The target is a CMP/dCMP-type deaminase domain-containing protein from Rhabditida, and the sequence here may cover just one domain of it.

Target sequence: MTPSVDDKSLPPNHKELMAEAVAEACRGVECGDGGPFGAVIVDNKGNVVAKGHNMVLVTKDPTMHAEMTAIRNACKALGKFDLSGHTLYTSCYPCPMCMGASLWARFDAIYYGATAQQVRLDDIII

Starting minibinder, 76 residues: LPNTKKMTYDEARALFLSLKDPKNKGLKDALALALGVAMKSGSPYEEAVFYLNRKEKTIRVVTGDGREATYNYSEL

Modelled complex:
Amino acid sequence: MTPSVDDKSLPPNHKELMAEAVAEACRGVECGDGGPFGAVIVDNKGNVVAKGHNMVLVTKDPTMHAEMTAIRNACKALGKFDLSGHTLYTSCYPCPMCMGASLWARFDAIYYGATAQQVRLDDIII
Amino acid sequence: LPNTKKMTYDEARALFLSLKDPKNKGLKDALALALGVAMKSGSPYEEAVFYLNRKEKTIRVVTGDGREATYNYSEL
């Protein structure tokens, strides 16, 4: 059965949002903060509410992945710990740590990579 | 492979950093994505090999543990 709305979770500026995650990855490498990984978090209207890139090198913290940085930045900017109604765009498939953090954040969807493929959240139980 | 330049991780990263002109944004983005594949692989990133094909306008990365990805940088 095809879902009743085939791509109902796609924001209207989907491709542009992934390009911004990749641009954030580029910025992080250029400034020496970490590896080439970037992420953006958007609200249900497609507005970017936060960005993050890998900061492992500059912080000396092996957990400061792009997704972790973006989640922390979004929660700080919004003043809350629940990111329901938001979508994560990340330049590379989330590792197990970042997948777990994303599930705790309660994102509506997660997209990764150049083609913005969707992470299947229903395969992971917290 | 004709028209293909083979690069190490360090050579691919150096090319990435050298690309300042906005006309090269597609290639810069493709390199960032490919470098990310190498770094997230289950093998040391130094074992990854990068292939630039200027005719096909692609960056391909092959990691030491056999992961690979190809990015057409004219489409980014």

The site combines a target helix, carrying V22, C26, V29 and E30, with target loops that include P36, F37, C92, Y93 and A114. The binder meets it mainly through helix 2, with help from helix 1 and strand 4. None of these binders has been made or tested, so structures and outcomes alike are computed.

Each candidate is built on the best design so far, which I call the reference. Residues belong to the binder unless marked as the target's.

## Candidate 1: A32→D/L33→M

Both positions are in helix 2, where A32 grazes target C26 and P36, and L33 rests on target V22. Relative to the reference, the pair is likely to be very detrimental to binding. No reliable pose emerges. Burying an aspartate against nonpolar surface is a plausible cause, though the methionine could contribute.

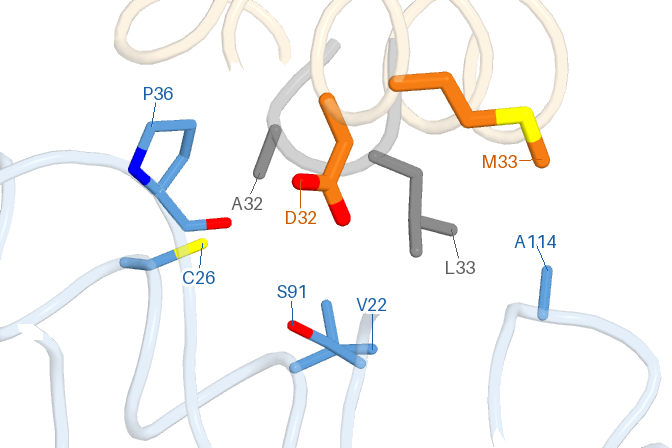
A32→D/L33→M near target V22, C26 and P36, with old side chains in gray, new ones in orange and target residues in blue. The close-ups each come from a single predicted structure, whose polar contacts are dashed; the text goes by what most predictions agree on, which may be fewer bonds.

## Candidate 2: D29→N/I59→L

D29 in helix 2 lies against target V22, while I59 in strand 3 has no consistent target contact. Given these replacements, predicted binding rises, and this becomes the reference. N29 still meets target V22, and L59 stays off the interface. Removing a charge beside a valine may lower the cost of shedding water, but neither replacement is tried alone.

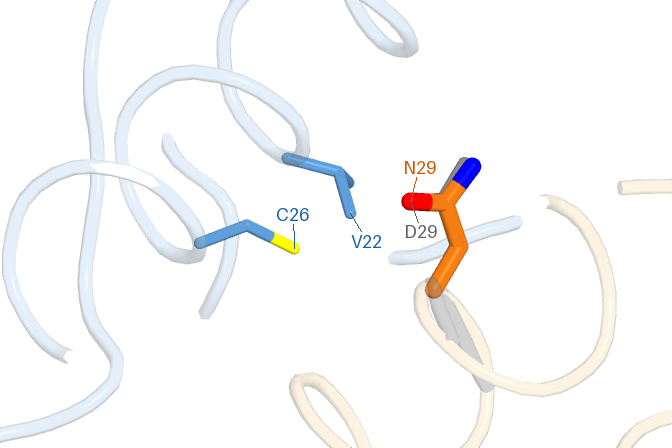
D29→N beside target V22 and C26.

## Candidate 3: L17→W/N29→V

L17 in helix 1 only brushes target V29, and N29 sits on target V22. Modelled binding deteriorates sharply, so the reference stands. The binder cannot be placed with confidence, leaving no contacts to explain why. Tryptophan may crowd the interface edge, or the branched valine may suit this turn of helix poorly.

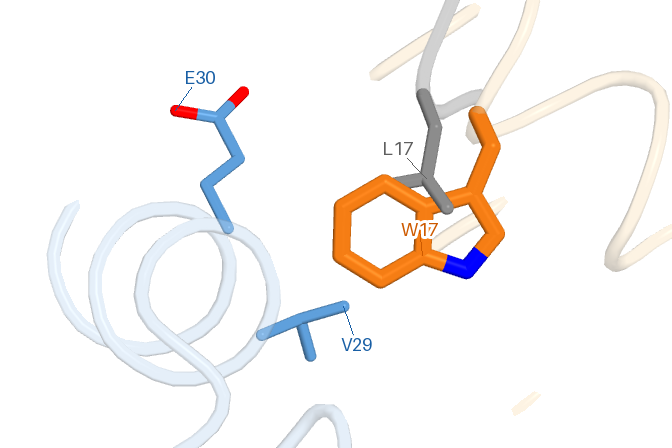
L17→W near target V29 and E30.

## Candidate 4: K40→R/L76→A

K40 in helix 2 lies against target F37 and C92 and hydrogen-bonds to the backbone of target Y93. The terminal L76 skims target A114. Binding is predicted to be diminished by this pair, and it is dropped.

R40 keeps the lysine's contacts and adds a salt bridge to target E67, while A76 has no lasting contact. These contacts do not readily explain the loss, and they show that an extra salt bridge need not mean a better design.

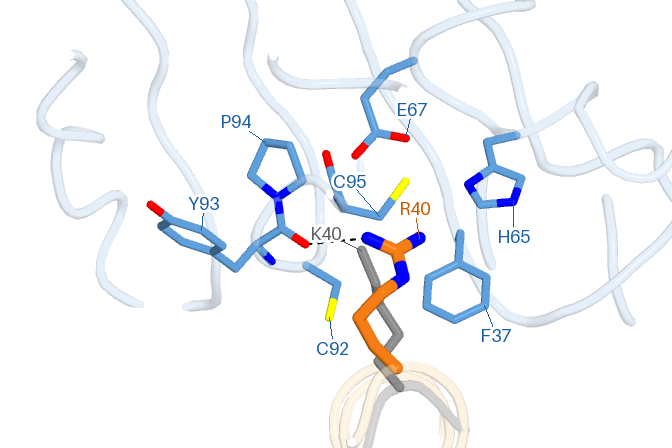
K40→R among target F37, E67, C92 and Y93.

## Candidate 5: L33→F/G36→D

In the current reference, L33 nestles against target V22, S91 and A114. G36, a helical turn along, lightly touches target P36, F37 and C92. With both replaced, predicted affinity falls steeply, and the reference is kept. No dependable pose is found. Phenylalanine may be too bulky for the leucine's space, and aspartate adds volume and charge where the helix probably needs a close approach.

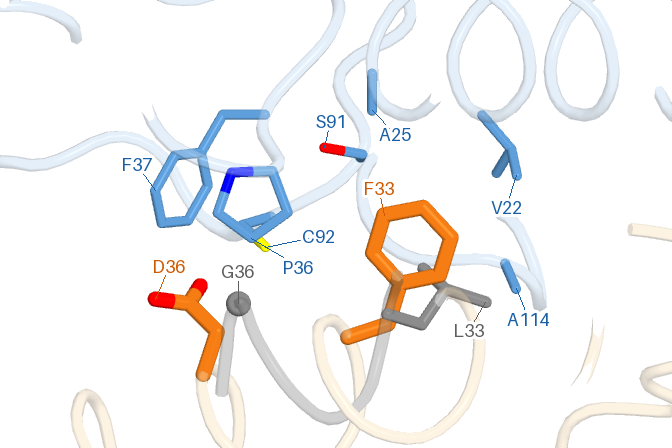
L33→F/G36→D with target V22, P36, F37, S91, C92 and A114.

## Candidate 6: S43→A

S43 sits in a loop and makes no regular contact with the target. Its replacement is likely neutral for binding and is not carried forward. A43 does not engage the target either, which suggests the hydroxyl matters little.

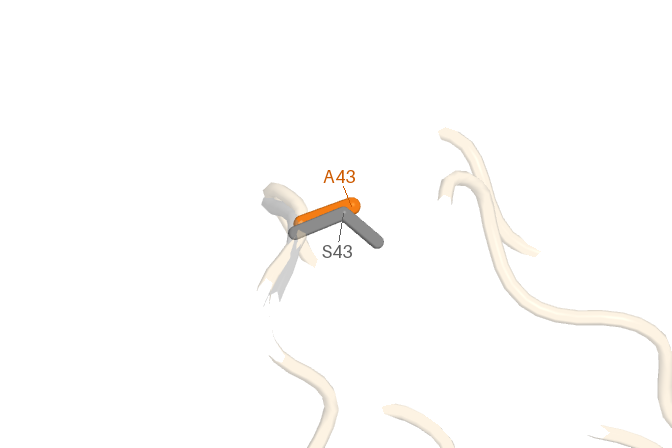
S43→A, with no target residue near enough to draw.

## Candidate 7: F16→S/K40→Y

F16 in helix 1 covers target C26, V29 and E30, while K40 holds target F37, C92 and the Y93 backbone. Given this pair, computed binding drops heavily, so the reference is unchanged.

The binder adopts a different pose. S16 loses touch with the target, and Y40 meets target G34, G35, F37, V56 and L57, hydrogen-bonding to target N54. Losing the aromatic ring at position 16 may release the binder from the target helix, although the tyrosine could also drive the move.

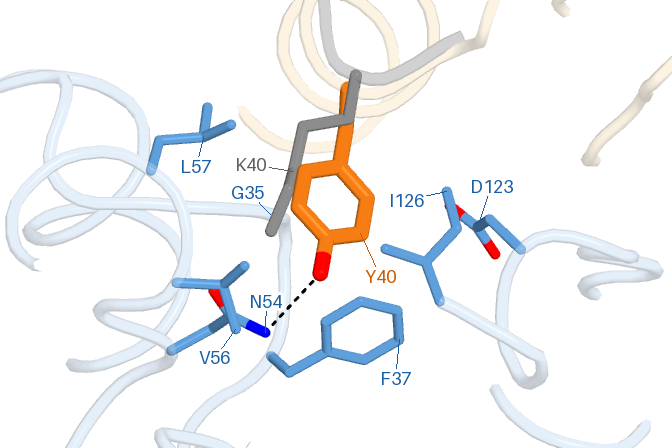
K40→Y near target G35, F37, N54, V56 and L57, with the old binder laid onto the new pose.

## Candidate 8: G36→Y/L76→I

G36 is just within reach of target P36, F37 and C92, as L76 is of target A114. Against the reference, predicted binding deteriorates badly, and neither replacement is kept. There is no trustworthy pose. Since that happens with both aspartate and tyrosine at position 36, I suspect a lack of room, though each comes with another replacement.

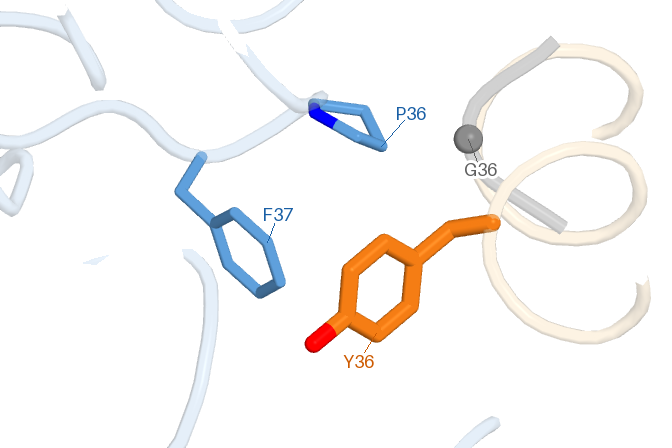
G36→Y beside target P36 and F37.

## Candidate 9: L17→I/L33→A

L17 grazes target V29, and L33 fills the space by target V22, S91 and A114. Modelled binding is greatly diminished by these replacements, and the reference stays.

The pose shifts and A33 has no stable target contact. I17 now presses on target V29 and E30, and K28 in helix 2 gains target C26, while F16 loses target E30. Alanine is probably too short to stand in for leucine, and the new contacts apparently do not compensate.

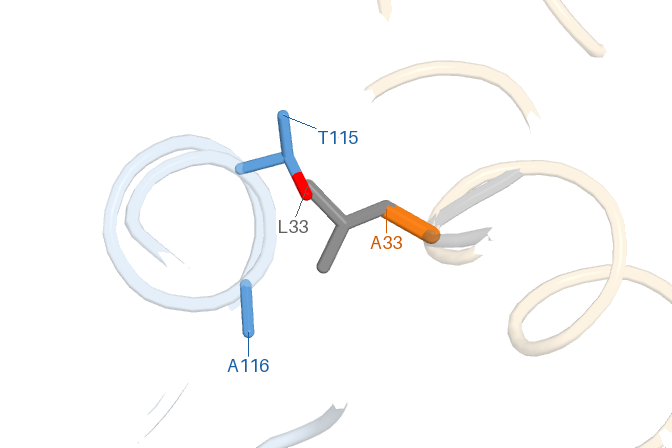
L33→A near target T115 and A116, with the old binder laid onto the new pose.

## Candidate 10: L17→H/K40→N

L17 has only its faint contact with target V29, whereas K40 spans target F37 and C92 and bonds to the target Y93 backbone. With this pair, expected affinity falls, and the candidate is set aside.

H17 leans on target V29. N40 retains target C92 and the backbone hydrogen bond but loses target F37. K20 gains a salt bridge to target E30, while F16 and K28 stop packing against that residue. Either the shorter side chain at position 40 or this rearrangement could be responsible.

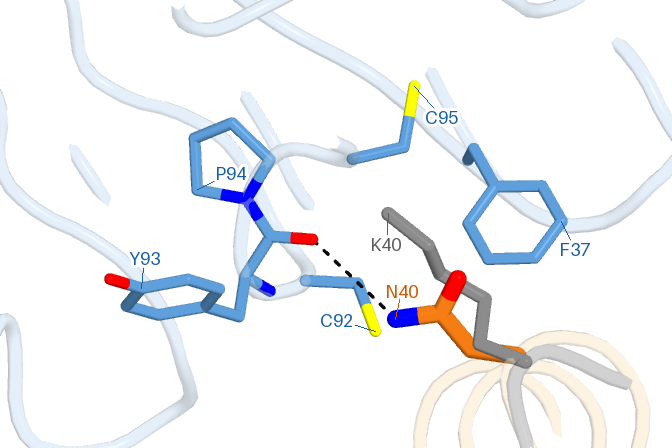
K40→N with target F37, C92 and Y93.

## Candidate 11: M39→V

M39 in helix 2 lies across target P36 and F37. Valine is likely neutral for binding relative to the reference, which keeps its methionine. V39 reaches only target F37, so contact with the proline seems dispensable from this position.

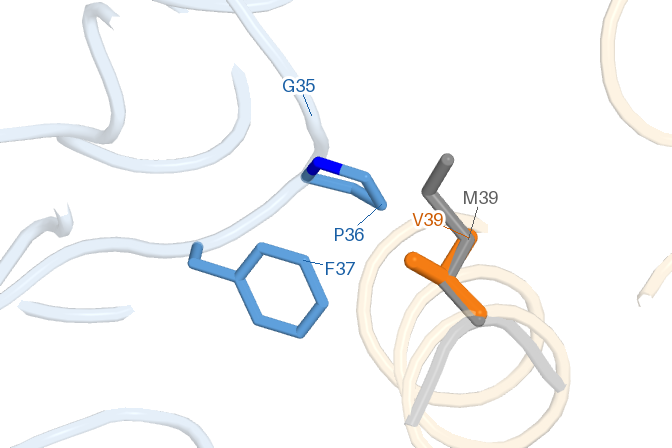
M39→V beside target G35, P36 and F37.

## Candidate 12: L35→M/R67→I

L35 in helix 2 rests on target P36, and R67 in strand 4 has no persistent target contact. Given these replacements, computed binding rises, and both enter the reference. M35 still meets target P36 and I67 remains off the interface, so the contacts leave the gain unexplained. Flexible methionine may fit the proline better, or isoleucine may favor the binder's strand.

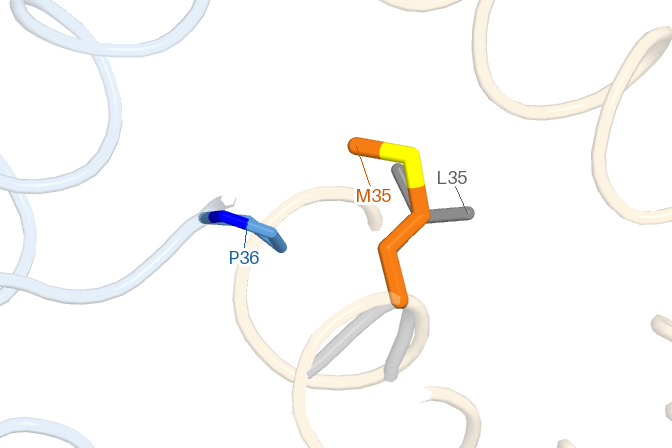
L35→M against target P36.

## Candidate 13: A32→V

A32 only just reaches target C26 and P36. Relative to the reference, predicted binding improves, and the replacement is carried forward.

V32 packs against target A25, C26 and P36. Because it is the only change, it can take the credit. Its extra methyl groups probably fill a small nonpolar gap between the target's helix and loop. That would also fit candidate 1, where aspartate brings similar size but a charge.

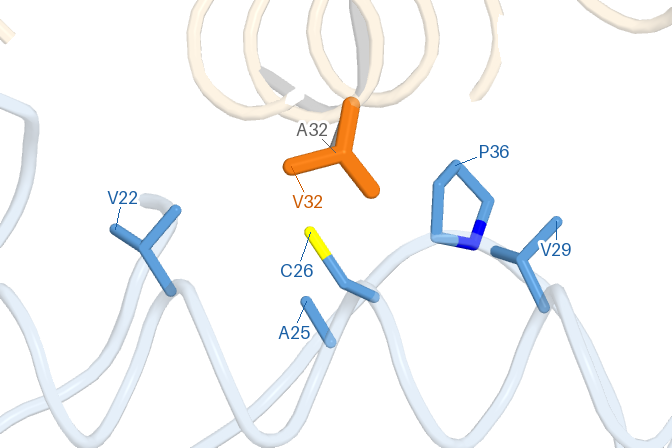
A32→V among target A25, C26 and P36.

## Candidate 14: M39→I/Y71→H

M39 covers target P36 and F37, and Y71 in strand 4 sits against target A114. Modelled binding is essentially unaffected by the pair, so the reference holds. I39 keeps the methionine's partners, while H71 merely skims target A114. Position 39 appears to accept several nonpolar shapes, and the tyrosine's contact may be a minor one.

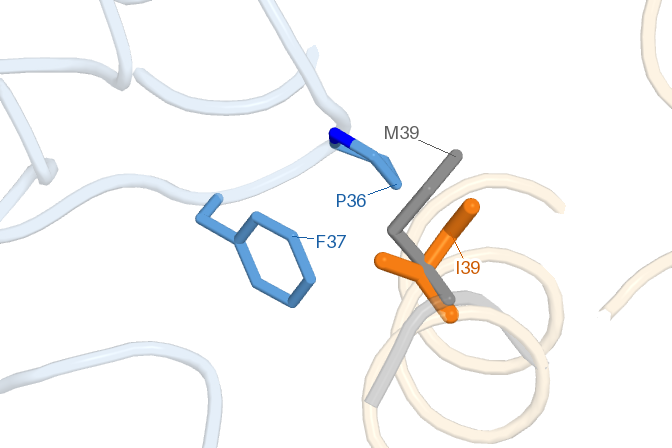
M39→I beside target P36 and F37.

## Candidate 15: Y9→F/K40→Y

Y9 in helix 1 brushes target P36, and K40 engages target F37, C92 and the Y93 backbone. With these replacements, predicted affinity falls, and neither is adopted.

F9 makes no steady contact. Y40 lies against target C92, Y93 and V119, but lacks the backbone hydrogen bond and the contact with target F37. Those losses may matter, as may the missing hydroxyl at position 9. The decline is milder than in candidate 7, which hints that F16→S adds harm there, although the references differ.

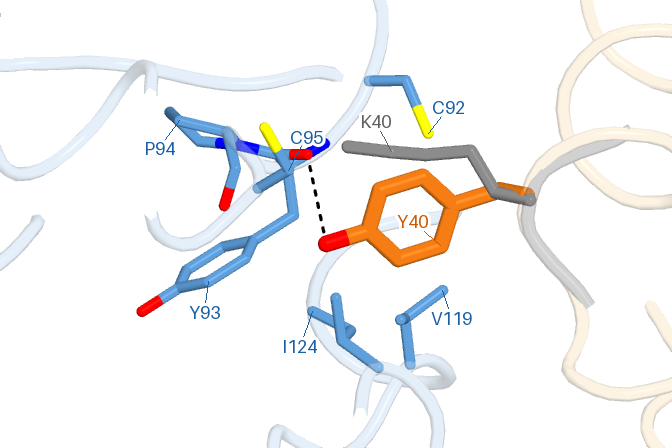
K40→Y near target C92, Y93 and V119, with the old binder laid onto the new pose.

## Candidate 16: M35→V/K40→W

M35 sits on target P36, while K40 meets target F37 and C92 and bonds to the target Y93 backbone. The pair is likely to be strongly detrimental to binding, and the reference is retained.

V35 still touches target P36. W40 keeps target C92 and the hydrogen bond, and trades target F37 for target V119 and L121. The bond alone is apparently not enough: the rigid ring may fit poorly, or valine may weaken helix 2.

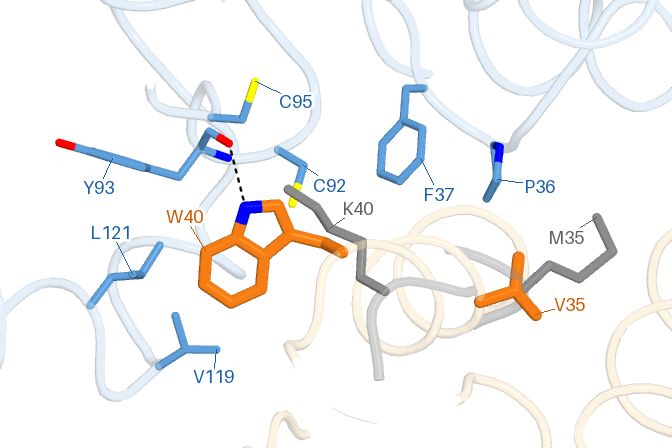
M35→V/K40→W with target P36, F37, C92, Y93, V119 and L121.

## The best design and what the target wants

The best design is candidate 13, carrying D29→N/A32→V/L35→M/I59→L/R67→I. It is predicted to bind far better than the start, with a confidently modelled interface.

Final sequence: LPNTKKMTYDEARALFLSLKDPKNKGLKNALVLAMGVAMKSGSPYEEAVFYLNRKEKTLRVVTGDGIEATYNYSEL

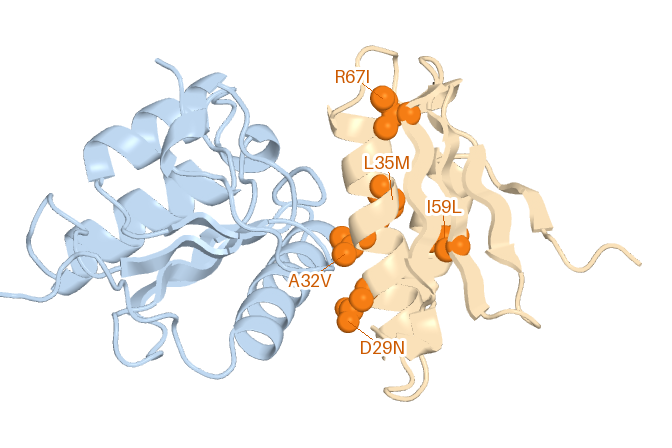
The whole final complex, with the target in pale blue, the binder in pale orange and side chains that differ from the start as orange spheres.

The predictions favor a closely fitted, mostly nonpolar face on helix 2. The clearest preference is for valine at position 32, against target A25, C26 and P36. Around it, they favor leucine at 33 for target V22, S91 and A114, glycine at 36, and lysine at 40 for target F37, C92 and the Y93 backbone. Neutral N29 by target V22 and flexible M35 on target P36 accompany gains, though all these surrounding preferences rest on paired replacements. Position 39 accepts methionine, valine or isoleucine.

Along the target helix, the favored design keeps aromatic F16 over target C26, V29 and E30, and positive K28 in a salt bridge with target E30. Y71 on target A114 looks more negotiable. The predictions argue against charge at position 32, added bulk at 36, shrinking F16, and exchanging L33 or K40, even for a side chain that offers new contacts.